# A nanobody against PTS sugar transporter subunit IIBC

The starting design is a 126-residue nanobody that sits against helices, a strand and nearby loops of its target, PTS sugar transporter subunit IIBC from Eubacteriales. All structures and binding outcomes here come from computation, not measurement.

Target sequence: MNNIVVICEDINCGNKLQESAKEFNYNIEFEIQNEDTIINEISEKDIKDASAVLFVINKGIEEVNEIERFIDVEYYEVEPCIALENPKQVISEIIADLN

Starting design: EVQLVESGGGLVQPGGSLRLSCAASGRNLSRNDMAWYRQAPGKGRELVAGIDSKGGTKYADSVKGRFTISRDNAKNTLYLQMNSLRPEDTAVYYCAASAIRKIIPGGFYPSDMSYWGQGTLVTVSS

Co-folded model of the target and the binder:
Amino acid sequence: MNNIVVICEDINCGNKLQESAKEFNYNIEFEIQNEDTIINEISEKDIKDASAVLFVINKGIEEVNEIERFIDVEYYEVEPCIALENPKQVISEIIADLN
Amino acid sequence: EVQLVESGGGLVQPGGSLRLSCAASGRNLSRNDMAWYRQAPGKGRELVAGIDSKGGTKYADSVKGRFTISRDNAKNTLYLQMNSLRPEDTAVYYCAASAIRKIIPGGFYPSDMSYWGQGTLVTVSS
Repeated sequence: MNNIVVICEDINCGNKLQESAKEFNYNIEFEIQNEDTIINEISEKDIKDASAVLFVINKGIEEVNEIERFIDVEYYEVEPCIALENPKQVISEIIADLN
Repeated sequence: EVQLVESGGGLVQPGGSLRLSCAASGRNLSRNDMAWYRQAPGKGRELVAGIDSKGGTKYADSVKGRFTISRDNAKNTLYLQMNSLRPEDTAVYYCAASAIRKIIPGGFYPSDMSYWGQGTLVTVSS
């Protein structure tokens, strides 16, 4: 029910956000996109069912692989360095915006 | 580390003008929501004006037509031009910014803001 889907470039970002989200009773499901590869690809169904979608990327959203899964989906963006430095801050802002 | 530093506050007469500046450092905030809030003695903090990543603006009804929010993305600086100042505009003015970027325009709620300046005092003396 309280799920955030994360698209990140680095597993460390995903892990830190996932751990931080537990403190707020939110689950994170994340995939990693590295150039031409996708690890733990998240289905369109799970994306549409999520409470929020967060991209943790340095590149433009248009460069995300298989971006069509996100058509008509509202999302947030943040740089990897911000997510690594202050993952709780990132999650807190998303939750505040949702509630 | 991200820092917001306000300047430009001071003492002015009713009907006067001031321009507040908020210099941001440590991160480019051109694609983030930013806003000015104010807090008068004995009152809660209220939104004065906000600007989103796409340049959309929102103003409190009490300042519409008198205040203008703007942003210079090249200088990473937020501004508030305050004209036709009134005694009820007396307050500490705070610059704030989100840490995340929203694609849908937000309401500029204080709870959505992760970075805050120290504040600059504006006194409008009758």

Residues are numbered sequentially along each chain, not by an antibody scheme. The binder's CDR3 supplies most of the interface, with Ile100 resting on target Tyr76, Val90, Glu93 and Ile94. The surrounding surface is acidic: CDR1 residues Arg27 and Arg31 form salt bridges with target Glu79 and Glu77, respectively, while CDR3 residues Arg101 and Lys102 pair with Glu79 and Asp97.

## 1. Y115D

What does Y115D do in CDR3? The design ranks far worse than the start. Binder Tyr115 only grazes target Ile82 and Gln89, yet with aspartate no reliable pose emerges. The acidic surface may repel the added negative charge.

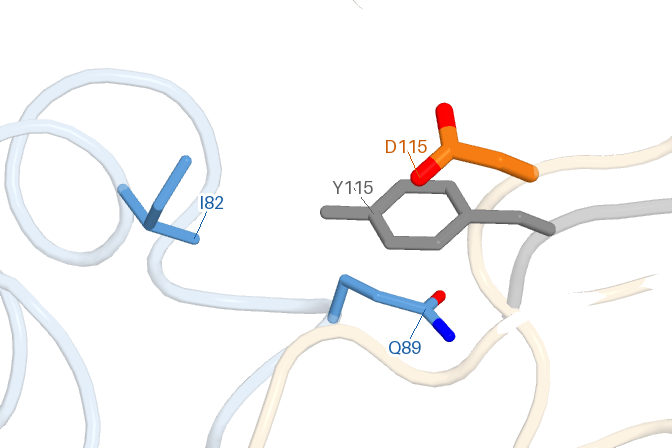
Y115D beside target Ile82 and Gln89, with the old side chain gray, the new one orange and target residues blue. Throughout, dashed lines are the polar contacts of just the one model drawn; the discussion ignores those that don't recur across predictions.

## 2. K102R + S114D

How does K102R + S114D compare with the start? It is a much poorer predicted binder. Binder Lys102 normally pairs with target Asp97, and binder Ser114 hydrogen-bonds to target Glu93. The new design cannot be placed confidently. Aspartate beside Glu93 is a plausible cause, but neither swap is tested alone.

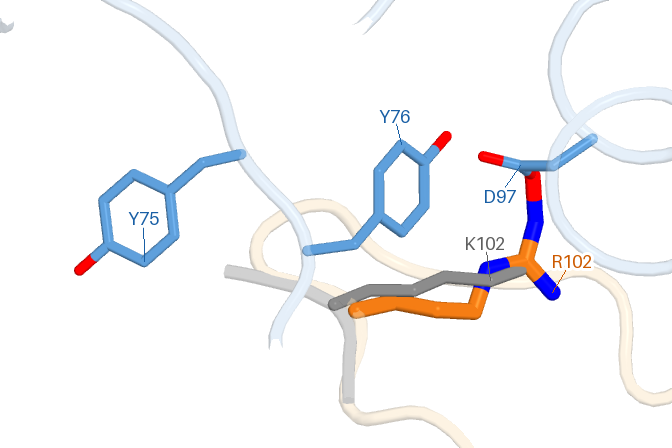
K102R with target Tyr75, Tyr76 and Asp97.

## 3. R27L + Y115R

Where does R27L + Y115R rank? It falls far below the start. The swaps remove binder Arg27's salt bridge to target Glu79 and replace the tyrosine near target Ile82 and Gln89. The resulting pose is uncertain, and either change could be responsible.

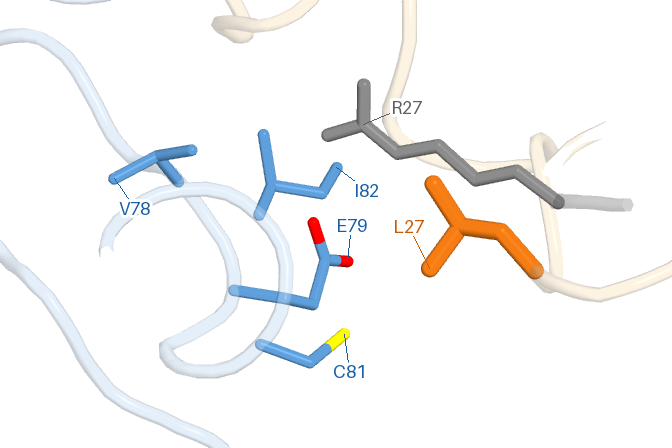
R27L with target Val78, Glu79, Cys81 and Ile82.

## 4. I104K

What follows from I104K? Predicted affinity is higher, and the swap is carried forward. Binder Ile104 lies against target Glu74 with nothing to offer its charge. Lysine forms a salt bridge there, which probably explains the gain.

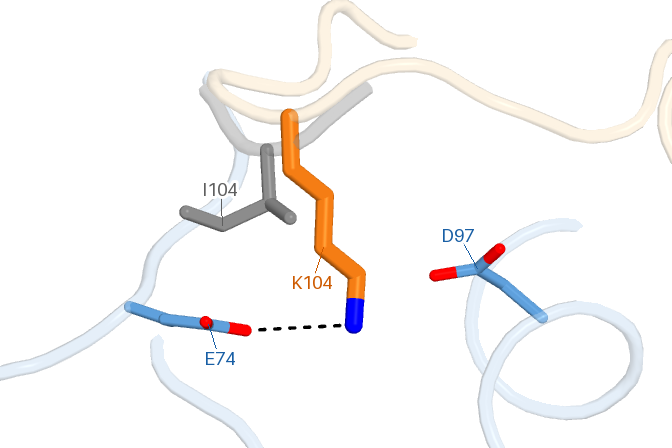
I104K with target Glu74 and Asp97.

## 5. K102Y

How does the best design so far respond to K102Y? The swap is predicted to weaken binding greatly. Binder Tyr102 still lies against target Tyr76 and Asp97, but trades the Asp97 salt bridge for a hydrogen bond to target Glu93. Although binder Lys104 picks up Asp97, that apparently cannot replace a positive charge at position 102.

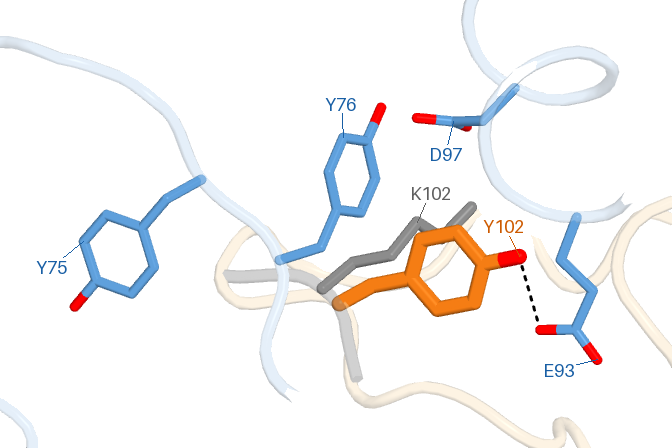
K102Y with target Tyr75, Tyr76, Glu93 and Asp97.

## 6. R101M + S114Y

Does R101M + S114Y help or hurt? It ranks far worse than the best design so far. Binder Arg101 joins target Glu77 backbone to backbone and pairs with Glu79, while binder Ser114 hydrogen-bonds to target Glu93. No dependable pose remains after the swaps, perhaps because of methionine's missing charge, tyrosine's bulk or both.

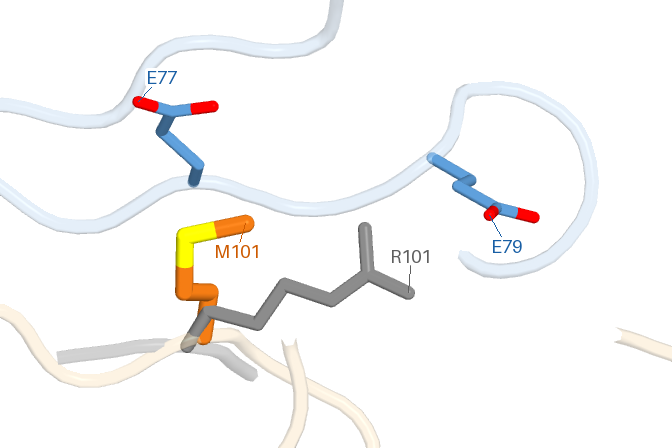
R101M with target Glu77 and Glu79.

## 7. K102I + K104N

What happens with K102I + K104N? Predicted affinity is much lower. Binder Ile102 still touches target Tyr76 and Asp97, and binder Asn104 touches target Glu74, but neither can form the lysines' salt bridges. Contact alone seems insufficient here, though each swap's share is unknown.

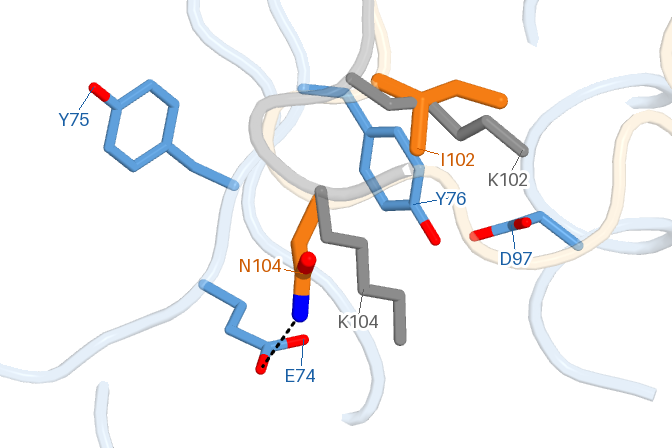
K102I + K104N with target Glu74, Tyr75, Tyr76 and Asp97.

## 8. A99K + S114H

How does A99K + S114H fare? It makes a far poorer predicted binder. Binder Ala99 and Ser114 both engage target Glu93 through backbone hydrogen bonds, and their replacements leave the complex without a trustworthy pose. Larger side chains may obstruct this close approach.

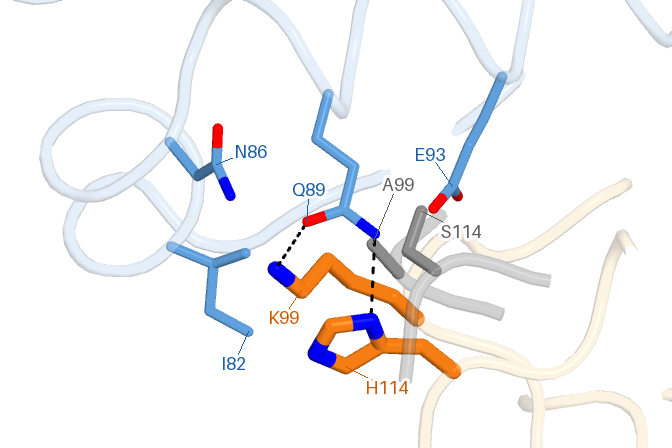
A99K + S114H with target Ile82, Asn86, Gln89 and Glu93.

## 9. G107N + D112L

Which way does G107N + D112L move the design? It ranks better, and both swaps are kept. Binder Asp112 holds a negative charge near target Asp97, whereas leucine nestles against Ala96 and Asp97, plausibly replacing repulsion with packing. Binder Gly107 has no lasting contact, and Asn107 only brushes Asp97. Binder Lys104 also switches its salt bridge from target Glu74 to Asp97. This comparison alone cannot divide the credit.

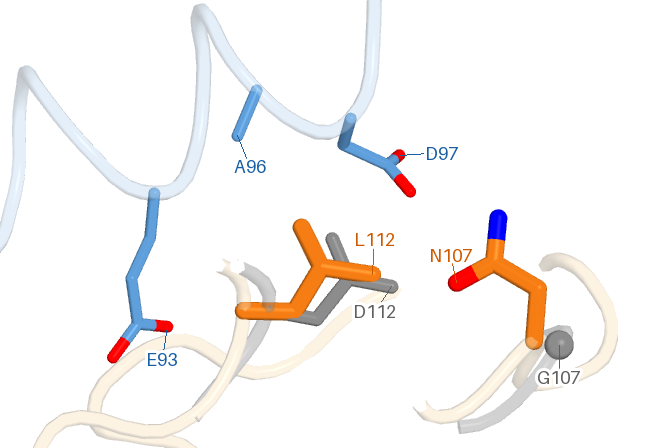
G107N + D112L with target Glu93, Ala96 and Asp97.

## 10. I100V + S111Y

What is the effect of I100V + S111Y? The pair is predicted to weaken binding sharply. Binder Ile100 fits against target Tyr76, Val90, Glu93 and Ile94, while binder Ser111 skims Glu93 and Ala96. The new pose is unreliable. Valine may underfill the largely hydrophobic patch, or tyrosine may crowd its edge.

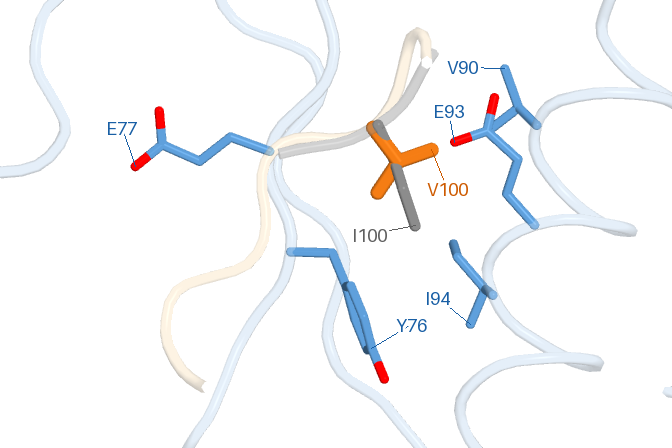
I100V with target Tyr76, Glu77, Val90, Glu93 and Ile94.

## 11. S98R

How does S98R compare with the best design so far? It ranks far worse. Binder Ser98 hardly reaches target Glu93, while arginine forms salt bridges with Glu93 and Asp97. However, binder Ser114 loses its backbone hydrogen bond to Glu93, binder Ile103 leaves target Glu74, and binder Lys104 shifts from Asp97 back to Glu74. Disturbing the loop may cost more than the new pairings return.

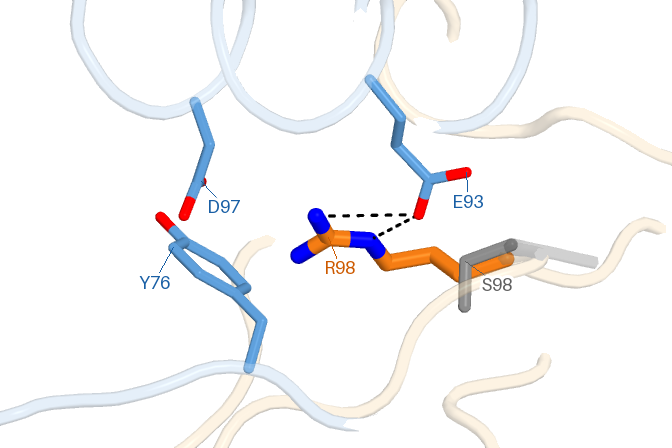
S98R with target Tyr76, Glu93 and Asp97.

## 12. R27Y

What does R27Y do in CDR1? It gives a better predicted binder and is carried forward. Binder Tyr27 gives up arginine's salt bridge to target Glu79 but lies against both Glu79 and Ile82. Binder Arg101, already paired with Glu79, now packs against it too. With that charge answered, an aromatic ring may suit this spot better.

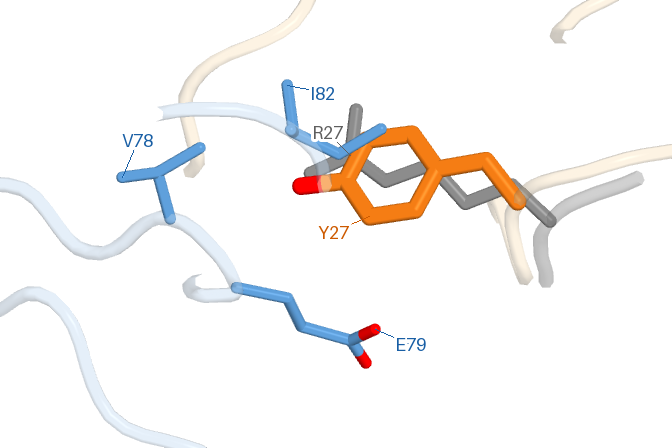
R27Y with target Val78, Glu79 and Ile82.

## 13. S111T

What comes of S111T? Predicted affinity is far lower. Binder Ser111 only grazes target Ala96, and threonine makes no consistent contact, so local contacts do not explain the drop. Elsewhere, binder Arg101 moves its salt bridge from target Glu79 to Glu77, and binder Ile103 trades packing on target Glu74 for a backbone hydrogen bond with Tyr75. A shift of the loop may be responsible.

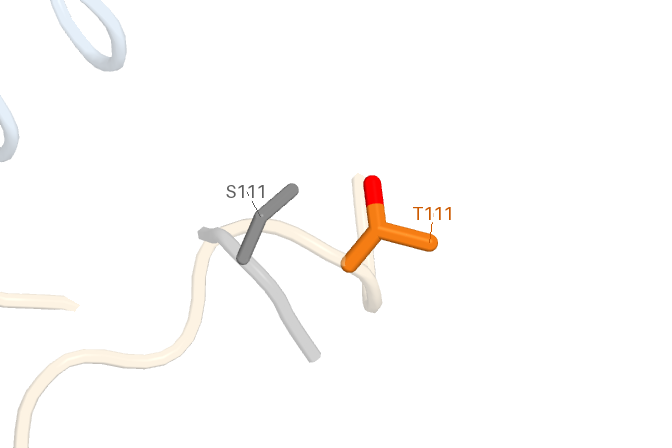
S111T with the old binder laid onto the new pose and no target residue near enough to draw.

## 14. L112D

Where does L112D rank? It comes out far worse than the best design so far. Leucine's packing on target Ala96 and Asp97 gives way to faint contact with those residues and Glu93. Because binder Asn107 stays in place, this reversal shows that Leu112 itself matters to the prediction, probably by covering the surface without adding negative charge.

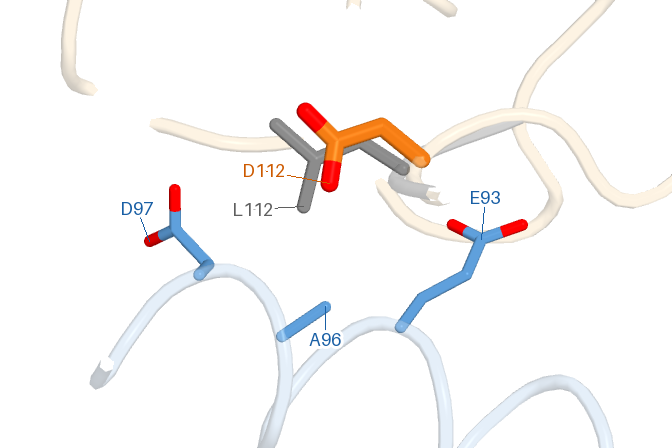
L112D with target Glu93, Ala96 and Asp97.

## 15. R31K + S98R

Does R31K + S98R help or hurt? The design is a much poorer predicted binder. Binder Lys31 keeps arginine's charge but loses its salt bridge to target Glu77, perhaps for lack of reach, while binder Arg98 pairs with target Glu93. S98R already fares badly alone, so the cost of R31K is unclear.

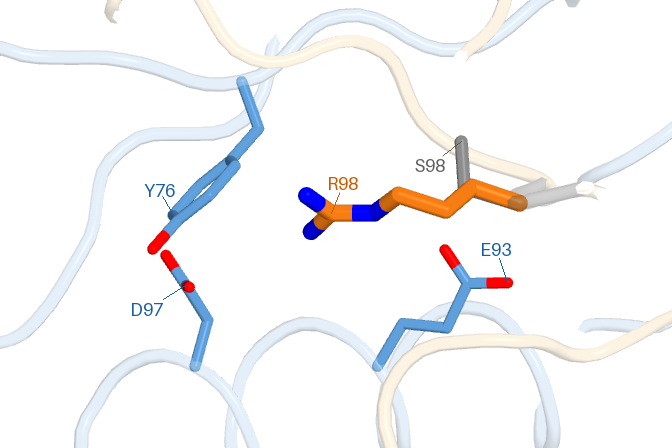
S98R with target Tyr76, Glu93 and Asp97.

## 16. S111E

How does S111E fare? Predicted affinity is about unchanged, and serine stays. Binder Ser111 lightly touches target Ala96, and glutamate merely skims Glu93 and Ala96. This peripheral position evidently tolerates an acid, so threonine's problem may be its branching near the backbone rather than its size.

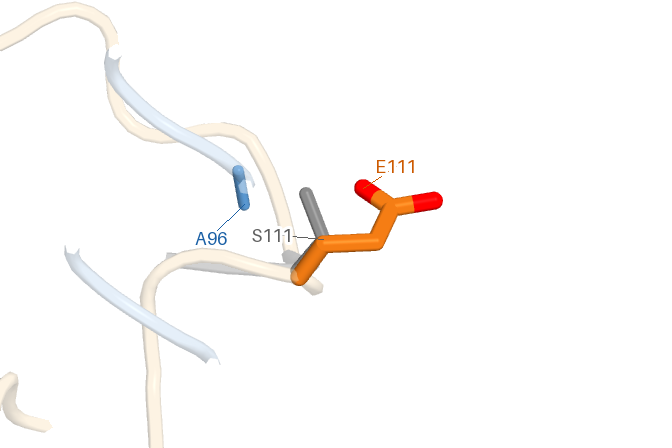
S111E with target Ala96.

## What this target wants from a binder

The best design overall is design 12, which carries R27Y + I104K + G107N + D112L. It ranks far better than the start, and its interface is confidently predicted.

Final design: EVQLVESGGGLVQPGGSLRLSCAASGYNLSRNDMAWYRQAPGKGRELVAGIDSKGGTKYADSVKGRFTISRDNAKNTLYLQMNSLRPEDTAVYYCAASAIRKIKPGNFYPSLMSYWGQGTLVTVSS

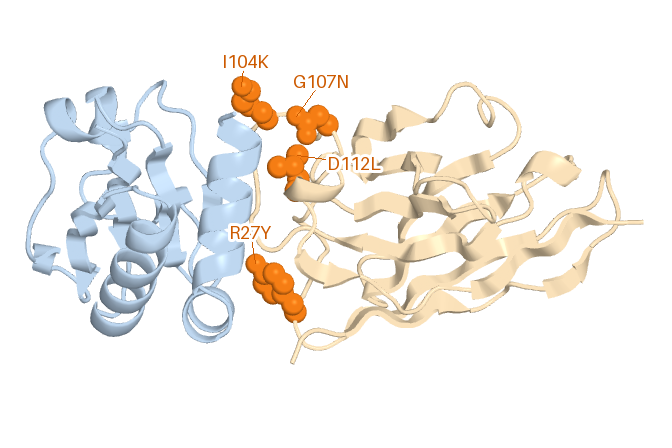
The whole final complex, with the target pale blue, the binder pale orange and side chains that differ from the start as orange spheres.

The predictions favor a hydrophobic center flanked by well-placed positive charges. Binder Ile100 covers target Tyr76, Val90 and Ile94, while binder Arg31, Arg101 and Lys102 pair with target Glu77, Glu79 and Asp97, respectively. The binder's small Ala99 and Ser114 hydrogen-bond to target Glu93. Of these binder positions, only 102 is tested alone.

Around that core, the predictions favor binder Tyr27 against target Glu79 and Ile82, and nonpolar Leu112 against target Ala96 and Asp97. Lysine outranks isoleucine at binder position 104, although its partner varies and its salt bridge is not among the final design's main contacts.

In the binder, the predictions argue against aspartate at 112 or 115, tyrosine at 102, threonine at 111 and arginine at 98. Even on this acidic surface, an extra positive charge appears useful only where it leaves the neighboring contacts intact.